User: The site on small ribosomal subunit protein mS25 from Pocilloporidae mixes oily and aromatic helix side chains with charged groups and a strand's polar backbone. How can a nanobody cover the greasy parts while satisfying the polar ones?

Target: MNIHSGKIGRYAVQKTIEHLKRCNVVLDQNVKEMRINIPKPEPRGAERFFYENVPQLKFKNPHVEFSGSQNQSEQAELLIKFSDERQERILLAEKEPSQIMQEVVKNAAATSSSE

Starting nanobody: QVQLVESGGGLVQAGGSLRLSCAASGLLFLILNMAWFRRAPGKEREFVAAIDWIGDGTYYADSVKGRFTISRDHAKNTVSLQMNSLRPEDTAVYYCAAGSGSRLSPEALTRGYSYWGQGTRVTVSA

This is the structural model for those sequences.
């Protein structure tokens, strides 16, 4: 884990194919949009998920539109919108990036057991 | 919700340089493709340059290639346009734009922008 570099410079410069490809999460083709809201002060896990994992998801899943906001009148959440107008909401407060990703998989990953 | 604020416009003689800056609010900057557009008097807004959300993919209008450089700075939440070898035809209001579209190809970076700044005026005198 590279937690102390503190700066995103090395991470941003290291936006390497290797890092982006480490994500195995393929989102369902019915996923249309993912919107993340991280109000200030940012929950640390949500902020880390945004910096570390959202780029991986966006790289792996080009069919999905990712957007974000820091709206103070909304809670820290990830809203998943599907093409059939279904929506799923993941609360982000007090969660680690791995916990957030587990919920993303539960709610939105493509079912690929028969590949 | 994104707020974009441009700065750095002004008057410059042909052959000169200017650096435009666009400040973006909050974390949103990290996942948005960013672009500069311009609108000359009496003309429609036209694409100038774009940089993808990763920061390694750039695309330029033919009229500015080799003279303009787009870059982004995640620490400052800014995108910049370095404009060198300016010509009178570069005179325009320059707009910062942001969009959440895919980066499937460099040319796709010319569209899909739903957030816009107020613009900054650049005047290039002969």
């Amino acid at each position: 884990m590279n937690i102390h570099s503190g700066k995103i410079g090395r991470y941003a410069v290291q936006k390497t194919i290797e890092h982006l490809k480490r994500c195995n999460v393929v989102l369902d083709q019915n996923v249309k949009e993912m919107r993340i809201n991280i109000p200030k002060p940012e929950p640390r896990g949500a902020e880390r998920f945004f910096y570390e994992n959202v780029p991986q998801l966006k790289f792996k899943n080009p069919h999905v539109e990712f957007s974000g906001s820091q709206n103070q009148s909304e809670q820290a959440e990830l809203l998943i919108k599907f093409s059939d107008e279904r929506q799923e909401r993941i609360l982000l407060a007090e969660k680690e990036p791995s916990q957030i990703m587990q919920e993303v998989v539960k709610n939105a990953a493509a079912t690929s057991s028969s590949e | 919700q994104v707020q974009l604020v441009e700065s750095g416009g002004g008057l410059v003689q042909a052959g000169g340089s200017l650096r435009l800056s666009c400040a973006a609010s909050g974390l949103l900057f990290l996942i948005l493709n960013m672009a500069w557009f311009r609108r000359a008097p009496g003309k429609e807004r036209e694409f100038v340059a774009a940089i993808d959300w990763i920061g390694d993919g750039t695309y330029y209008a033919d009229s500015v290639k080799g003279r303009f450089t787009i870059s982004r700075d995640h620490a400052k939440n800014t995108v910049s346009l370095q404009m060198n070898s300016l010509r009178p035809e570069d005179t325009a209001v320059y707009y910062c734009a942001a969009g959440s579209g895919s980066r499937l190809s460099p040319e796709a970076l010319t569209r899909g922008y739903s957030y816009w700044g107020q613009g900054t005026r650049v005047t290039v005198s002969a």

Advisor: We can compare swaps against the working design, the best one so far. All structures and outcomes here are computed, not measured. Numbering runs sequentially along each chain, without an antibody scheme.

User: In the binder's CDR1 loop, Leu30 rests against target Phe50 and Tyr51. What's L30S likely to do to binding?

Advisor: Likely diminish it, by prediction, so Leu30 stays. No reliable pose emerges. Serine is probably too small and polar to cover those rings.

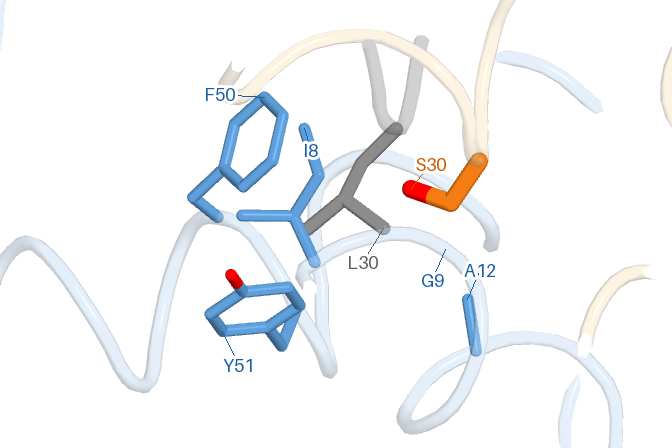
L30S near target Phe50 and Tyr51, with the old side chain gray, the new one orange and target residues blue. Dashes in these pictures mark polar contacts in a single prediction; the text goes by what most predictions agree on, which may be fewer bonds.

User: Binder Leu28 lies against Gly68 in a target strand. Is L28A likely to hurt the interaction?

Advisor: No, it is predicted to help greatly, and it enters the working design. Ala28 still meets Gly68, so the contacts alone don't explain the gain. Leucine may fit awkwardly in this version of the loop.

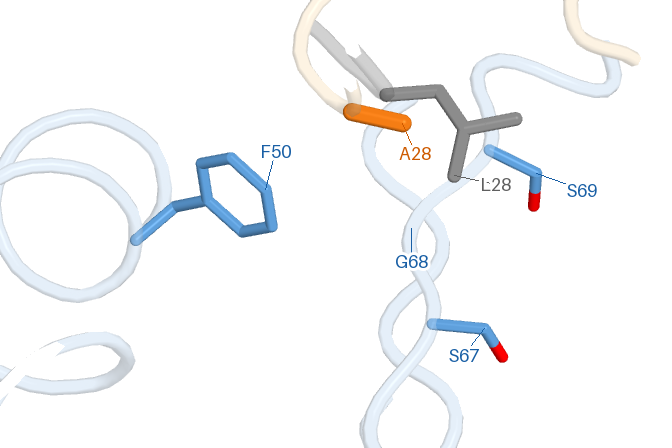
L28A beside target Phe50, Ser67, Gly68 and Ser69.

User: Binder Gly26 grazes target Gln70, while binder Leu27 nestles among target Ile38, Phe50, Tyr51 and Gln70. Does G26A with L27F hurt binding?

Advisor: Yes, predicted binding suffers badly, and both swaps are dropped. The binder's placement becomes uncertain. Lost glycine flexibility or a crowding ring could be responsible, but this trial can't separate them.

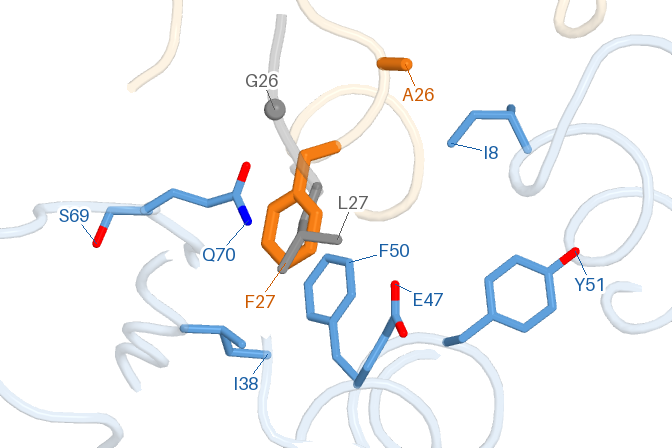
G26A and L27F near target Ile38, Phe50, Tyr51 and Gln70.

User: Asp56 in CDR2 lightly brushes target Val13 and Ile17. For D56G, which way does binding move?

Advisor: Sharply downward in the prediction, so Asp56 remains. Gly56 has no stable target contact, and the binder shifts. Aspartate may help hold a loop shape that glycine loosens.

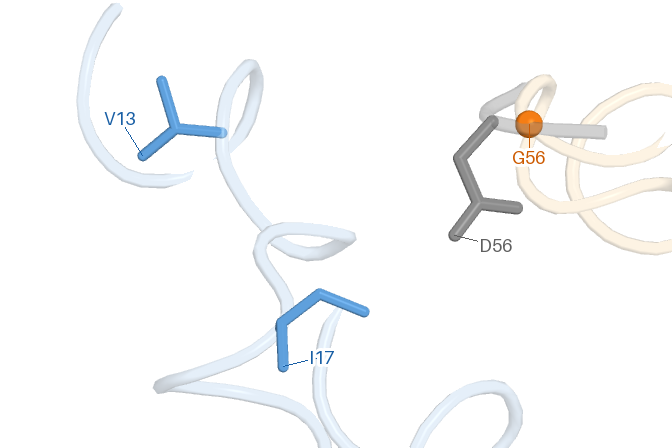
D56G beside target Val13 and Ile17.

User: With Ala28 in place, binder Leu30 touches target Phe50, Tyr51 and Pro55. How would you rate L30S here?

Advisor: Harmful to predicted binding again, so it isn't kept. Ser30 only skims target Lys15, Phe50 and Tyr51, suggesting that this patch needs a larger hydrophobic partner.

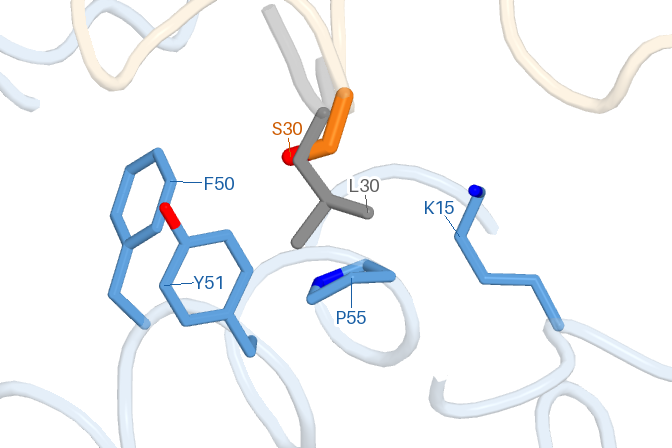
L30S with target Lys15, Phe50, Tyr51 and Pro55.

User: Binder Leu27 contacts target Ile38, Phe50, Tyr51 and Gln70. What's L27Q likely to do?

Advisor: It is expected to weaken binding greatly, so leucine stays. There is no dependable pose, but an amide is plausibly costly to bury among mostly hydrophobic neighbours.

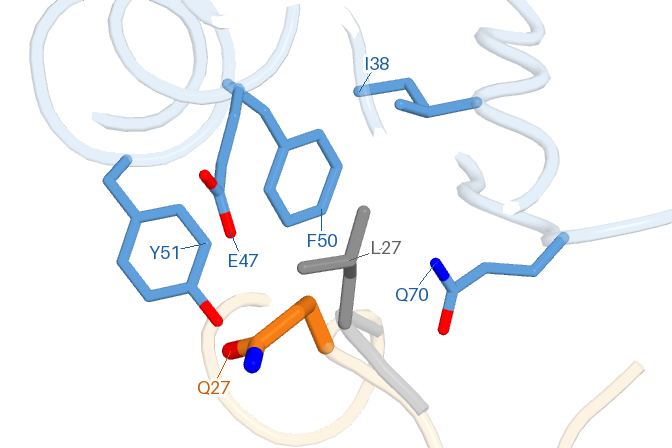
L27Q laid onto the earlier design's pose, near target Ile38, Phe50, Tyr51 and Gln70.

User: Ile54 in CDR2 leans on target Leu20 and Phe59, and Arg103 in CDR3 just reaches that same ring. Is I54V with R103G likely to hurt?

Advisor: Yes, the predicted loss is large, and neither is kept. The complex can't be modelled with confidence. Valine may leave a gap, or glycine may slacken CDR3; either or both could matter.

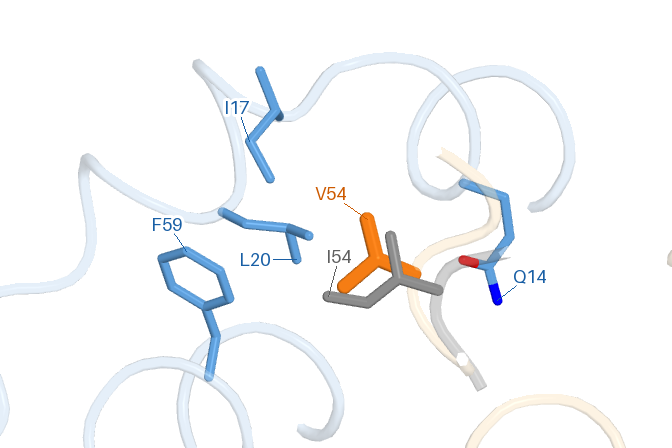
I54V among target Gln14, Ile17, Leu20 and Phe59.

User: Binder Asp56 grazes target Val13 and Ile17, and Ser102 in CDR3 sits against target Pro62. Does D56I with S102D hurt binding?

Advisor: Yes, severely in the prediction, so the working design stands. No clear pose results. Removing one negative charge and adding another might disturb either loop, but neither swap is isolated.

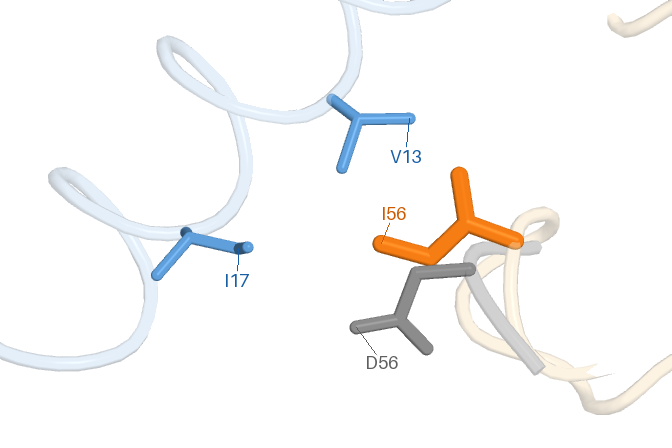
D56I laid onto the earlier design's pose, beside target Val13 and Ile17.

User: Binder Leu30 covers target Phe50, Tyr51 and Pro55. In which direction does L30I take binding?

Advisor: Upward: predicted binding improves, and Ile30 joins Ala28 in the working design. It keeps Phe50 and Tyr51 while giving up Pro55. Unlike serine, it preserves hydrophobic bulk, and its branching near the backbone may suit the loop better than leucine's shape.

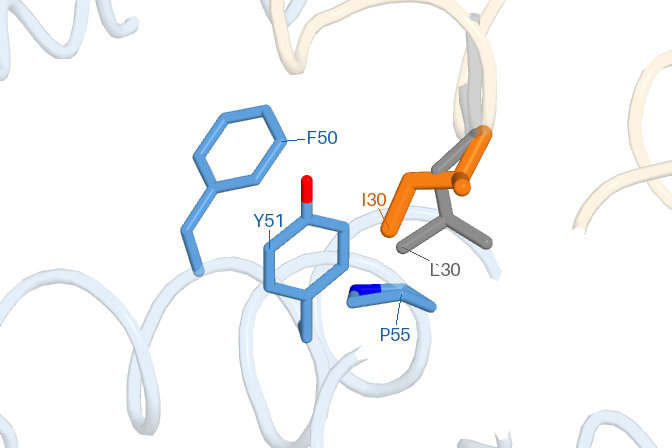
L30I beside target Phe50, Tyr51 and Pro55.

User: Binder Ala28 touches target Gly68. Rate A28L now that Ile30 is present.

Advisor: Most likely very harmful, as computed, so Ala28 stays. Leu28 reaches target Phe50, Ser67 and Gly68, but binder Ile31 loses its contact with Ser67. The larger side chain may displace its neighbour.

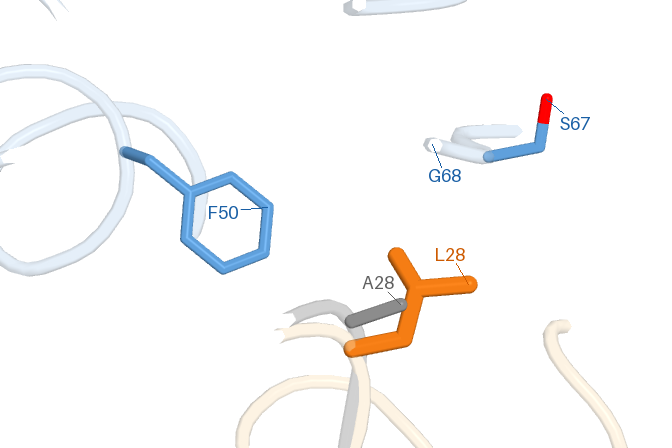
A28L with target Phe50, Ser67 and Gly68.

User: Leu32 in CDR1 makes no lasting contact with the target. What's L32Y likely to do?

Advisor: Reduce binding, according to the prediction, so it is set aside. Tyr32 only brushes target Phe66, Ser67 and Gly68, perhaps too loosely in this loop to repay the cost of fitting its ring.

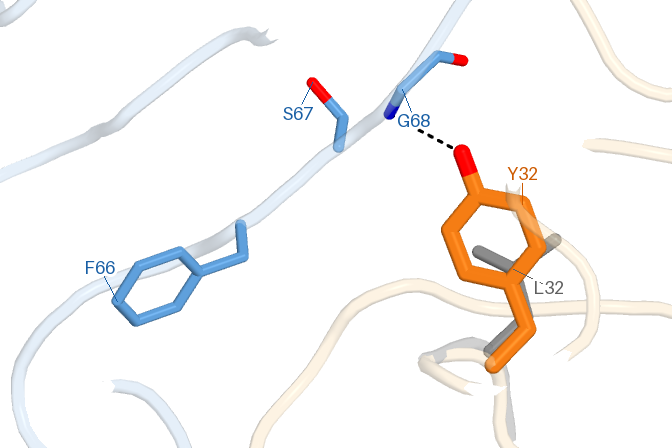
L32Y near target Phe66, Ser67 and Gly68.

User: Binder Arg103 has only glancing contact with target Phe59. Is R103W likely to hurt the interaction?

Advisor: Yes, it is predicted to hurt considerably, and arginine stays. Trp103 merely skims target Lys58 and Phe59, and the pose moves. Binder Gly101 loses its backbone hydrogen bond to Lys58, while binder Ser102 leaves target Pro62. The bulky ring probably unseats CDR3.

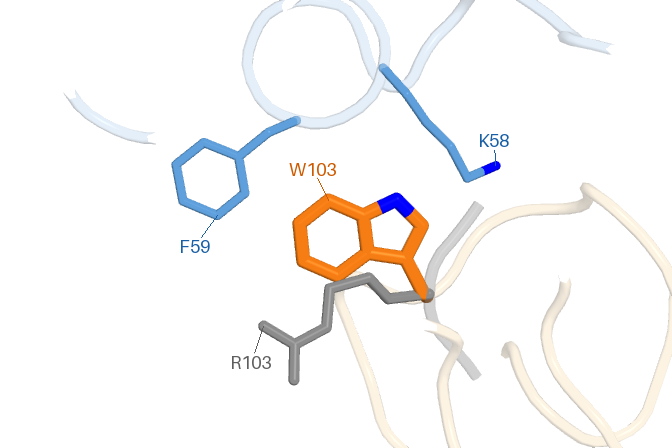
R103W beside target Lys58 and Phe59.

User: Binder Ile31 fits among target Phe50, Val54, Lys58, Phe66 and Ser67, and its backbone hydrogen-bonds to Lys58. Does I31V hurt binding?

Advisor: Yes, modelled binding falls steeply, so Ile31 is retained. The variant has no trustworthy pose. Valine is just one carbon smaller, which suggests that this hollow needs to be filled closely.

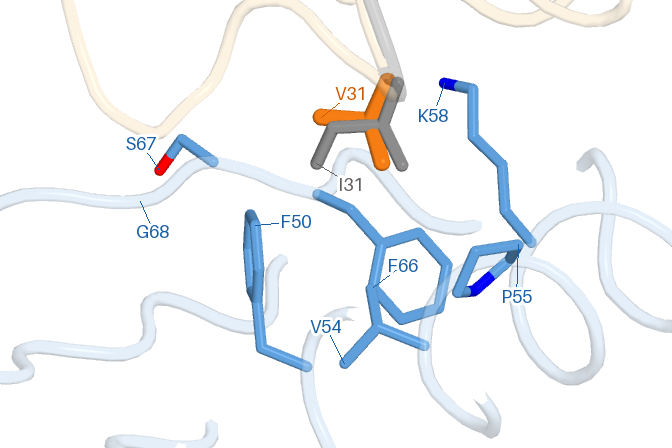
I31V among target Phe50, Val54, Lys58, Phe66 and Ser67.

User: Binder Ser102 rests on target Pro62. Which way does binding go with S102I?

Advisor: Far downward in the prediction, so serine stays. The placement is too uncertain to show why, though a branched side chain may not fit beside that target loop.

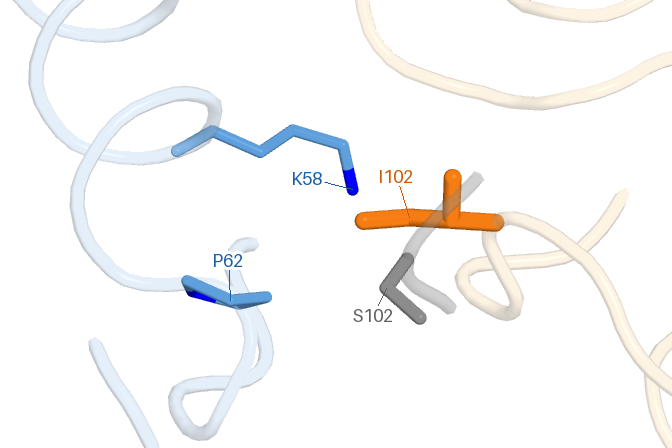
S102I laid onto the earlier design's pose, near target Lys58 and Pro62.

User: Binder Leu27 now touches target Ile38, Phe50 and Gln70, with binder Ser102 still on target Pro62. Rate L27Y with S102D.

Advisor: Strongly harmful to expected binding, and neither carries forward. Tyr27 contacts target Ile38, Glu47, Phe50 and Tyr51 and hydrogen-bonds to Glu47. However, Asp102 finds no stable partner, and binder Gly101 loses its bond to target Lys58. The CDR3 losses may outweigh the new contacts, though neither swap can be blamed alone.

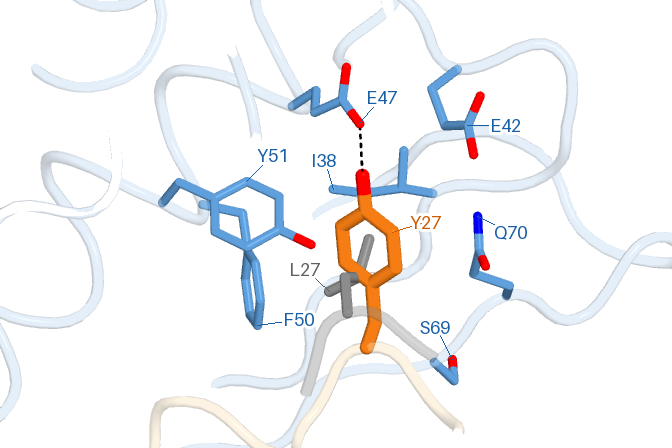
L27Y near target Ile38, Glu47, Phe50 and Tyr51.

User: Binder Ala28 meets target Gly68, and binder Leu32 has no consistent target contact. What are A28L and L32Y likely to do together?

Advisor: They are predicted to enhance binding, and both enter the working design. Leu28 lies against target Ile38, Phe50, Gly68, Ser69 and Gln70, forming a backbone-to-backbone hydrogen bond with Gly68. Tyr32 rests on target Ser67 and hydrogen-bonds to Gly68's backbone.

Elsewhere, binder Gly26 pairs backbones with target Gln70, binder Ile30 gains target Val13, and binder Ser100 gains target Ser67. Binder Leu27 gives up Ile38, Phe50 and Gln70, which Leu28 now covers. Each swap alone ranks worse on the same background, so the benefit belongs to the pair. Together they probably let CDR1 settle differently along the strand.

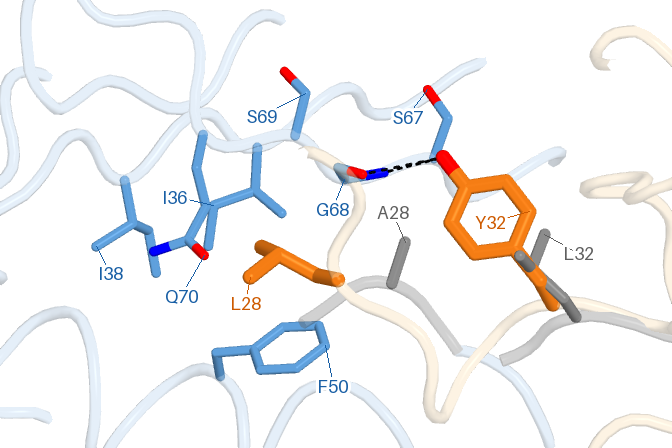
A28L and L32Y with target Ile38, Phe50, Ser67, Gly68, Ser69 and Gln70.

User: Which design ranks highest overall?

Advisor: That one, which has a confidently predicted interface and ranks far above the start. Because position 28 is leucine again, it differs from the start only by L30I and L32Y.

Its sequence: QVQLVESGGGLVQAGGSLRLSCAASGLLFIIYNMAWFRRAPGKEREFVAAIDWIGDGTYYADSVKGRFTISRDHAKNTVSLQMNSLRPEDTAVYYCAAGSGSRLSPEALTRGYSYWGQGTRVTVSA

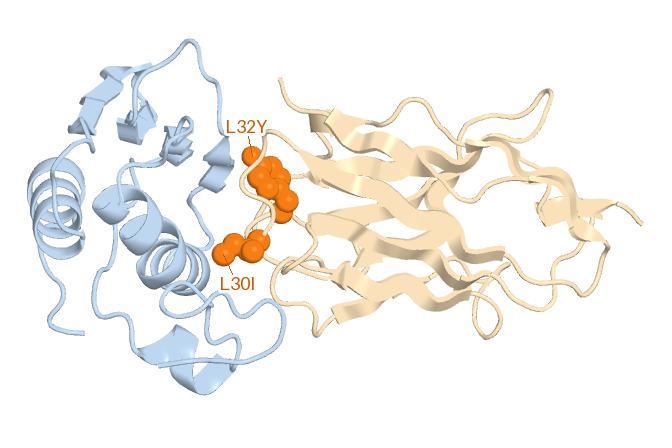
The whole final complex, with the target pale blue, the binder pale orange and side chains that differ from the start as orange spheres.

User: What does this target want from a binder?

Advisor: The predictions favor closely fitted aliphatic side chains around target Phe50, supplied by binder Leu28, Ile30 and Ile31. Leu28 is favored over alanine only alongside binder Tyr32, where CDR1 also satisfies the backbone of target Gly68 and Gln70 with hydrogen bonds.

In CDR2, aromatic Trp53 covers target Pro55, Lys58 and Phe59, while hydrophobic Ile54 meets target Leu20 and Phe59. CDR3 contributes small residues: Ser100 hydrogen-bonds to target Glu65, the backbones of Ser100 and Gly101 bond to target Lys58, and Ser102 fits against target Pro62. The binder's framework His74 adds a hydrogen bond to target Lys15.

In the binder, the predictions argue against serine at 30, a shorter side chain at 31, glutamine at 27, glycine at 56 and bulky hydrophobic replacements at 102 or 103. They also favor caution with residues that scarcely touch the target, and judging nearby swaps in combination as well as alone.